Target, a plasmid stabilization system protein from Xenorhabdus innexi: MTMHVIWEDKAISDRLGIFEGLYQHNPRAAEDTDEVFEDKVGLLETNPLLGVANPHSKGRVLKLKSIPFNIYYDEQGRTVRIMRILHQKRQYP

Starting design, a 69-residue minibinder: MDIEEILEGVDLDELPPEARRVVEEKLPQYEEAERRVRSGASTRANLRRSARLVFEIIQILREVRREAQ

Predicted structure:
């Protein structure tokens, strides 16, 4: 079963800000980080339950190991909605 | 860094003419790159473009501040 992935506006803003911020200091890190985001979001198309259930809100958290970010997403029906991408030291309700 | 944060408190009318011209040229280009990222079109290329435009705007504003001292 293949899910439809959509990005919420806040998640797109997160992605832009992360890339722009990293690029100023290390363009290669910005590229590598965004590639991880694309790869992991791509995995959710066939593995929407890959992230862990968020105990404090609806949705799931895909905790990345190679970079210090979490992808917050929800899955319902045939849709995966990417809600936020936040640094692991930053809290999300 | 958000483009809105970079421009917060900046009065374009008070910039030196060359700096104002460059910022006014680059802001529409940044907005177009952002729109393309949001639509999913050529996402990586437009992320690079947005990042370069942000960097260029920051550099111009730093130069203005240095010359004002």
């Amino acid at each position: 079963m293949t899910m439809h992935v959509i990005w919420e506006d806040k998640a797109i803003s997160d992605r832009l800000g992360i890339f722009e911020g990293l690029y100023q200091h290390n363009p290669r890190a910005a590229e590598d980080t965004d590639e991880v985001f694309e790869d992991k979001v791509g995995l959710l198309e066939t593995n929407p339950l890959l992230g862990v259930a968020n105990p404090h809100s609806k949705g799931r958290v895909l905790k990345l190991k190679s970079i210090p970010f979490n992808i917050y997403y929800d899955e319902q029906g045939r849709t995966v909605r990417i809600m936020r991408i936040l640094h692991q030291k930053r809290q999300y309700p | 860094m958000d483009i809105e944060e970079i421009l917060e408190g900046v009065d374009l009318d008070e910039l030196p003419p060359e700096a104002r011209r460059v910022v006014e040229e680059k802001l529409p280009q940044y907005e177009e790159a952002e729109r393309r990222v949001r639509s999913g079109a050529s996402t990586r290329a437009n992320l690079r473009r947005s990042a370069r435009l942000v960097f260029e705007i920051i550099q111009i504003l730093r130069e203005v501040r240095r010359e004002a001292q």

The site was mostly helical. Target I12, L16, F19 and Y23 formed a hydrophobic strip, bordered by D9, E20, Q24 and an acidic cluster of E31, D34, E35 and E38. The binder covered it with its second and third helices.

All structures and outcomes here were computed, not measured. Each design was made from, and compared with, the best so far, called the reference.

## Design 1: position 51

The first mutation was A to M at position 51, in helix 3, where alanine sat against target F19, E20 and Y23. The variant was predicted to be far less able to bind. No reliable pose emerged, suggesting too little room for methionine.

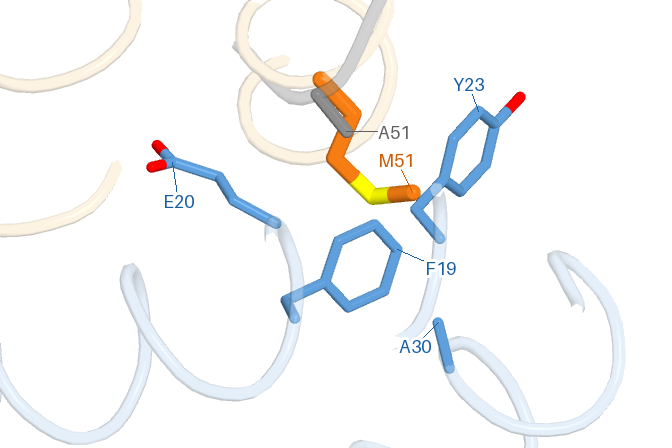
A to M at position 51 near target F19, E20 and Y23, with the old side chain gray, the new orange and target residues blue. Here and below, any dashes link polar atoms that lie close in one sampled model; only those that persist from model to model count as bonds in the text.

## Design 2: positions 44 and 58

Helix 3 received R to Y at position 44 and I to E at position 58. R44 had formed salt bridges with target E31, D34 and E38, while I58 touched target Q24. Modelled binding got worse. In an altered pose, Y44 hydrogen-bonded to target R15 and D34, and E58 had no lasting partner. Losing the salt bridges may have contributed.

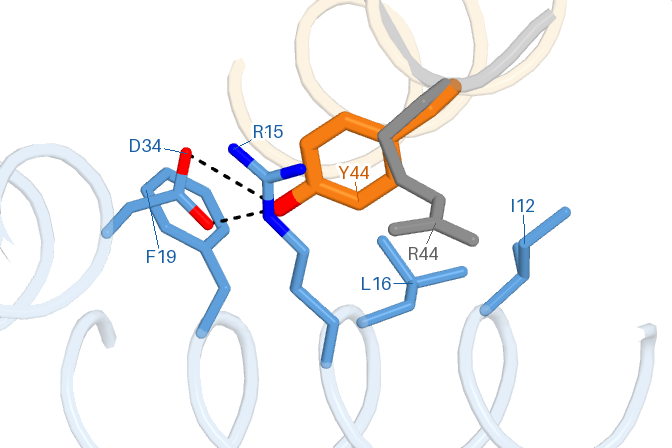
R to Y at position 44, with target R15, L16 and D34.

## Design 3: position 44

R to M at position 44 replaced the same arginine, which also lay against target F19. This was predicted to make a far poorer binder. It could not be placed with confidence, probably because methionine offers length but no charge for the acidic cluster.

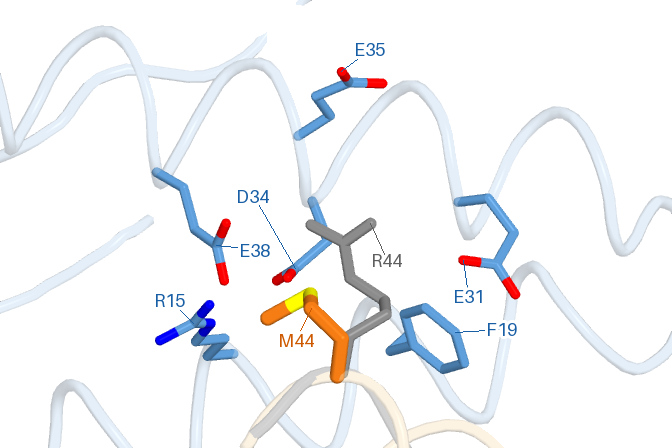
R to M at position 44, with target F19, E31, D34 and E38.

## Design 4: position 42

S to L at position 42 changed a loop residue that had no consistent target contact. The mutation was computed to enhance affinity, and this design became the reference. L42 nestled against target W7, I12 and R15. The added hydrophobic burial apparently outweighed losses elsewhere, including binder R38's bonds to target D9.

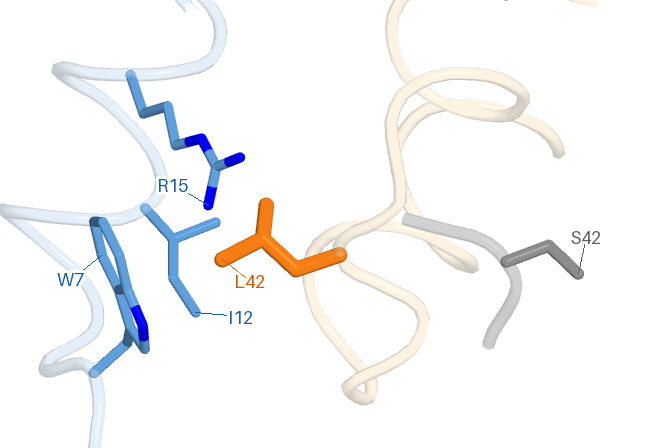
S to L at position 42, with target W7, I12 and R15.

## Design 5: positions 34 and 51

E to Y at position 34, in helix 2, accompanied A to I at position 51. E34 had grazed target L16, and A51 faced target F19, E20 and Y23. The variant was expected to bind far less well. No dependable pose was found. Crowding at 51 would fit design 1, though the tyrosine could also have mattered.

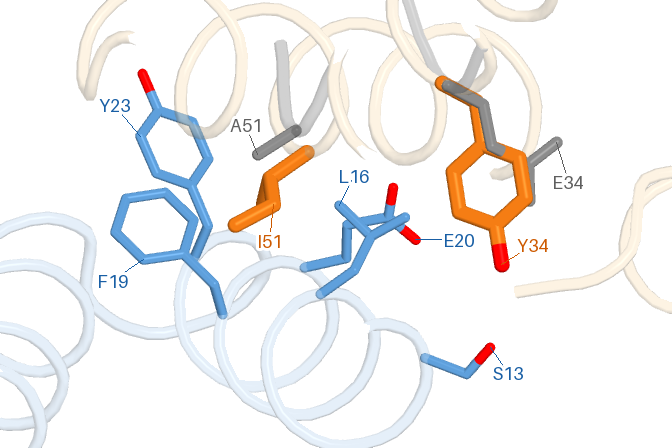
E to Y at position 34 and A to I at position 51, with target L16, F19, E20 and Y23.

## Design 6: position 44

R to K at position 44 exchanged the cation paired with target D34 and E38. Predicted binding got much worse. Lysine kept both salt bridges but lost the packing against target F19, E31 and E35. Charge alone seemed insufficient without arginine's reach and broad, flat head.

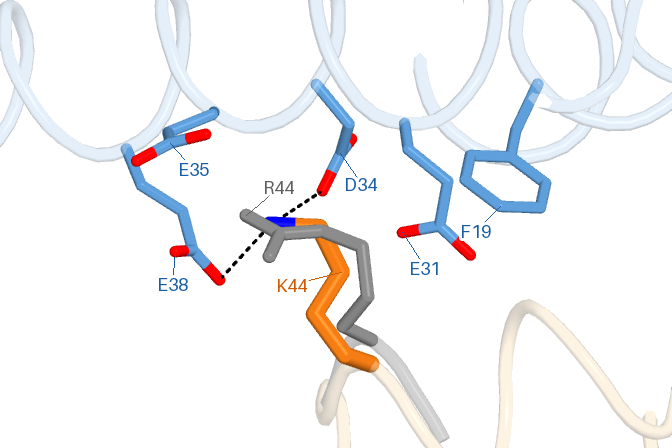
R to K at position 44, with target F19, D34 and E38.

## Design 7: position 55

F to Y at position 55 added a hydroxyl to a helix 3 ring resting on target Q24. Predicted binding was about unchanged, and the reference stayed. Y55 touched target Y23 as well as Q24, apparently to little benefit.

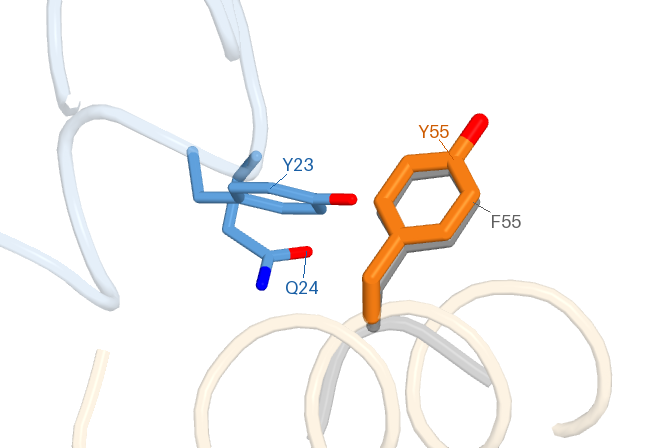
F to Y at position 55, with target Y23 and Q24.

## Design 8: position 47

L to I at position 47 reshaped a helix 3 residue seated among target R15, L16 and F19. It was computed to reduce affinity sharply. Isoleucine kept those neighbours, while binder Y30 lost its hydrogen bond to target E20 and new contacts formed at target Q24. Branching nearer the backbone may have disturbed the fit.

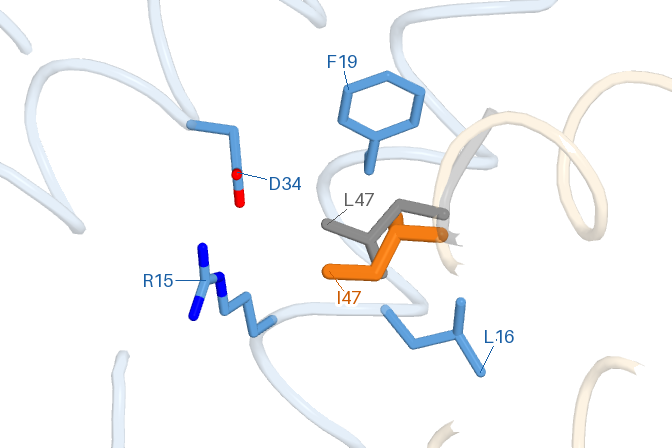
L to I at position 47, with target R15, L16 and F19.

## Design 9: position 47

L to W at position 47 put a double ring where leucine had met target R15, L16 and F19. The variant was predicted to be much less able to bind. It gave no trustworthy pose, probably because tryptophan overfilled the space.

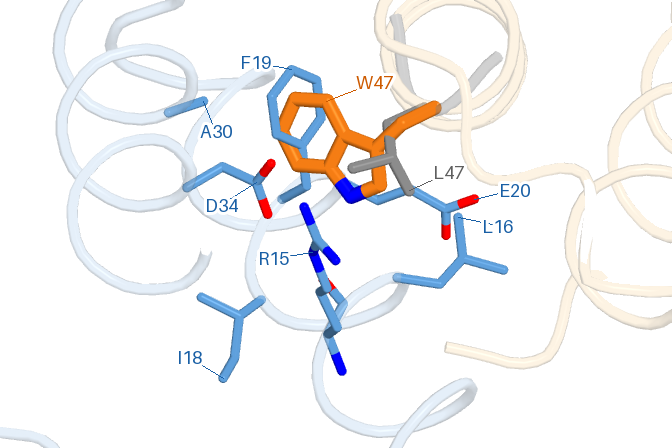
L to W at position 47, with target R15, L16 and F19.

## Design 10: position 47

L to F at position 47 presented a smaller aromatic to the same target residues. Modelled binding got far worse. The pose was uncertain, suggesting that even a single ring fitted poorly.

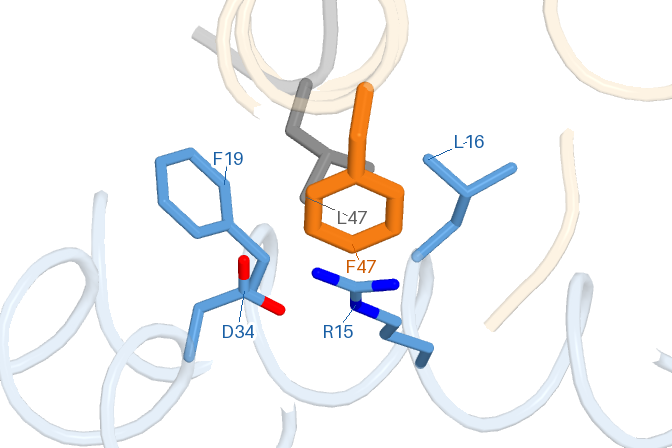
L to F at position 47, with target R15, L16, F19 and D34.

## Design 11: positions 30 and 47

Y to I at position 30, in helix 2, joined L to F at position 47. Y30 had hydrogen-bonded to target E20, and L47 lay on the hydrophobic strip. The pair was predicted to make a far poorer binder. No convincing pose formed, as with F47 alone, so the effect of I30 remained unknown.

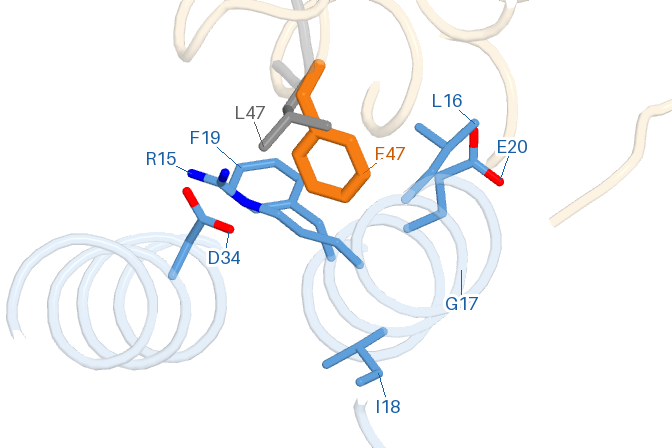
L to F at position 47, with target L16, F19 and E20.

## Design 12: positions 44 and 52

R to E at position 44 came with R to Q at position 52. These helix 3 arginines had engaged the target's acidic cluster and Y23, respectively. Computed affinity fell steeply. The binder had no reliable placement, plausibly because the cluster repelled E44, although neither mutation was isolated.

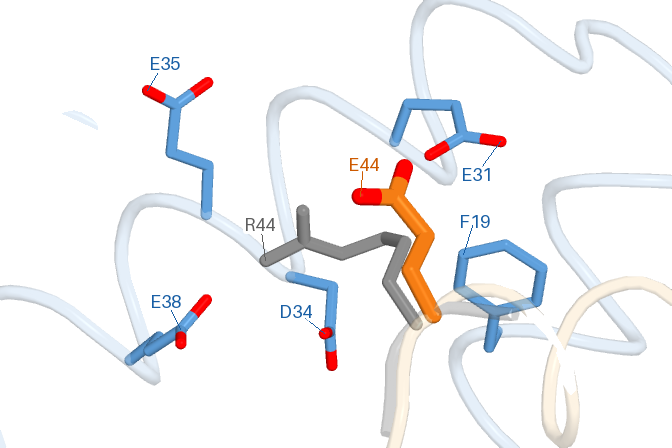
R to E at position 44, with target E31, D34, E35 and E38.

## Design 13: positions 37 and 38

Helix 2 received V to I at position 37 and R to F at position 38. V37 had brushed target I12, and R38 hydrogen-bonded to target S13. The variant was predicted to bind better and became the reference. F38 lay across target D9, I12 and S13, I37 lightly touched target I12 and L16, and binder R44 regained its salt bridge to target E31. Fuller nonpolar coverage probably helped, though the credit could not be divided.

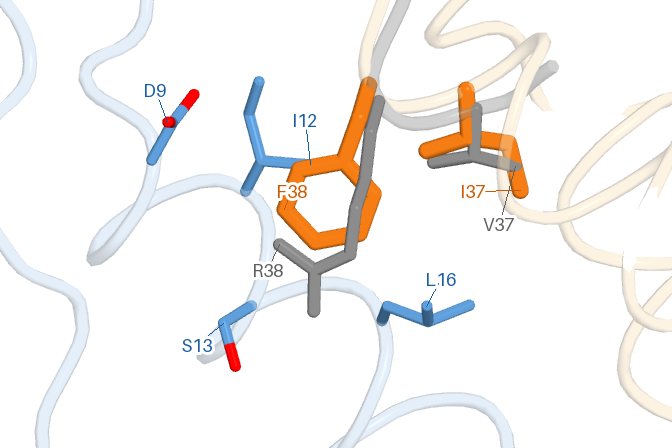
V to I at position 37 and R to F at position 38, with target D9, I12, S13 and L16.

## Design 14: positions 34 and 55

E to R at position 34 was paired with F to Y at position 55. E34 had skimmed target L16, while F55 now touched target Y23 and Q24. Modelled binding stayed about where it was, and neither mutation was kept. R34 leaned on target L16 and Y55 retained the ring's partners, suggesting both were tolerated.

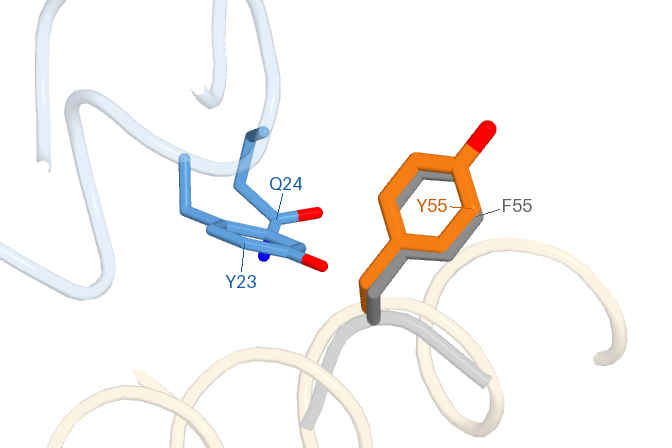
F to Y at position 55, with target Y23 and Q24.

## Design 15: position 34

E to F at position 34 replaced the glutamate beside target L16. It was predicted to leave a much poorer binder. F34 met target F19 in a different pose, so the ring may have drawn the binder out of its earlier alignment.

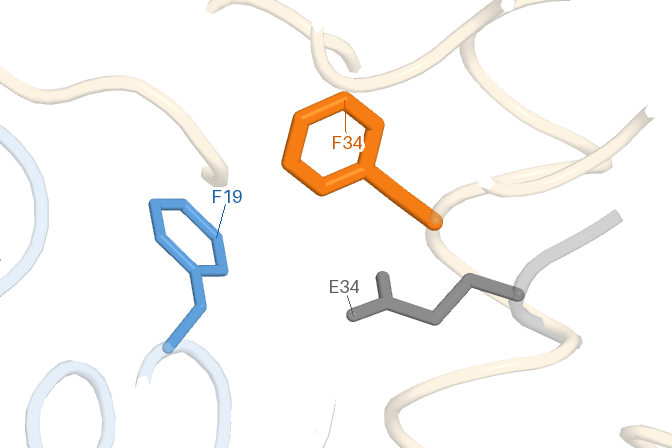
E to F at position 34, with target F19.

## Design 16: positions 44 and 52

R to F at position 44 and R to E at position 52 replaced the arginines bonded to the target's acidic cluster and Y23. The pair was computed to reduce affinity greatly. F44 touched target F19 and E31 without salt bridges, and E52 touched target Y23 without a hydrogen bond. Packing apparently could not replace those polar interactions.

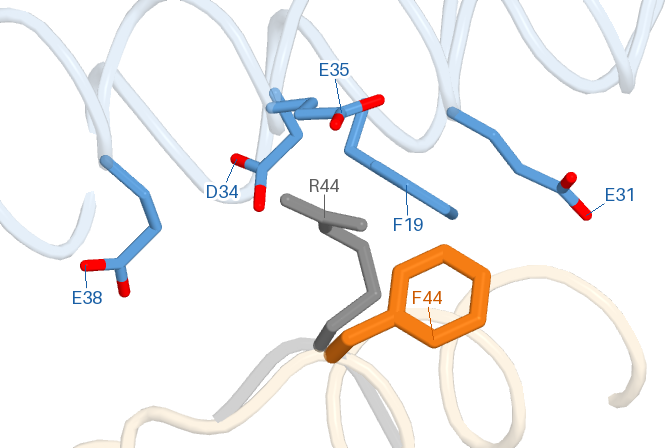
R to F at position 44, with target F19, E31 and D34.

## Design 17: positions 44 and 47

R to I at position 44 and L to A at position 47 shortened two side chains that shared target F19. The variant was expected to be far less able to bind. No credible pose remained, probably reflecting lost charge pairing and hydrophobic packing.

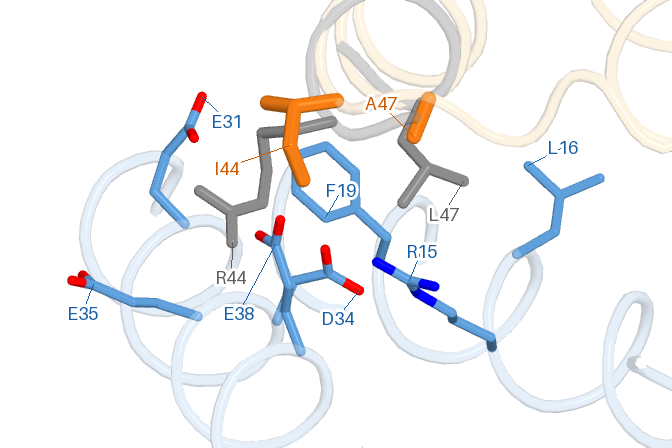
R to I at position 44 and L to A at position 47, with target L16, F19, D34 and E38.

## Design 18: positions 34 and 44

E to Q at position 34 accompanied R to D at position 44. E34 had just reached target L16, and R44 paired with target E31, D34 and E38. Predicted binding got far worse. The pose was unresolved. Placing aspartate among acids was the likelier cause, though Q34 was never tried alone.

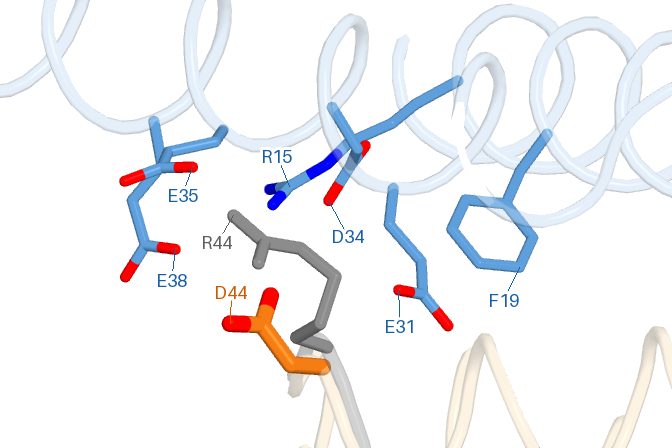
R to D at position 44, with target E31, D34 and E38.

## Design 19: positions 50 and 58

Helix 3 received S to A at position 50 and I to R at position 58. S50 had hydrogen-bonded to target E20, and I58 grazed target Q24. The pair was predicted to make a better binder, and both were kept. A50 lightly met target L16 and E20, and R58 only brushed target Q24. Binder M1 reached target E20, and the backbone of binder A51 hydrogen-bonded to target Q24, but binder R44 lost its salt bridge to target E31. These mixed contacts did not clearly explain the gain, although both new residues generally suit helices.

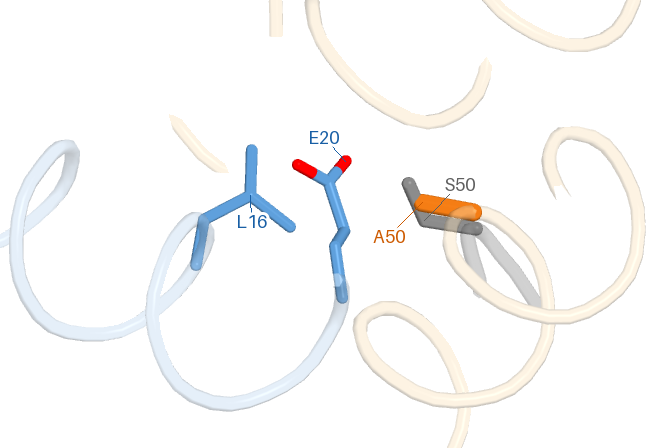
S to A at position 50, with target L16 and E20.

## The resulting binder

Design 19 was the best overall: MDIEEILEGVDLDELPPEARRVVEEKLPQYEEAERRIFSGALTRANLRRAARLVFEIRQILREVRREAQ

It carried I37, F38, L42, A50 and R58, and was predicted to bind far better than the start, with a confidently modelled interface.

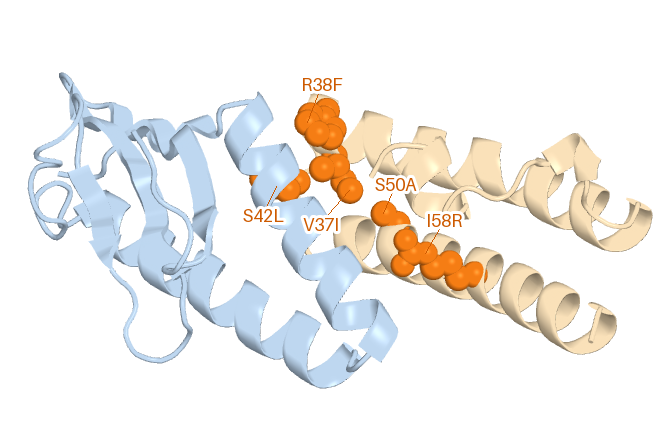
The final complex, with the target pale blue, the binder pale orange and side chains that differ from the start as orange spheres.

## What the predictions favored

The predictions favored three features on binder helix 3: arginine at 44 for the target's acidic cluster, leucine at 47 against target R15, L16 and F19, and a small alanine at 51 against target F19, E20 and Y23. Binder Y30, R48 and R52 supplied polar contacts to target E20, E31 and Y23, respectively, though none was varied alone.

Predicted gains came from around that core: leucine at binder position 42 near target W7, the nonpolar pair I37 and F38 over target I12, and A50 together with R58. Binder position 55 accepted phenylalanine or tyrosine. The changes to avoid were bulk at 51, an aromatic ring at 34, and replacement of R44 or L47, even by their close relatives lysine and isoleucine.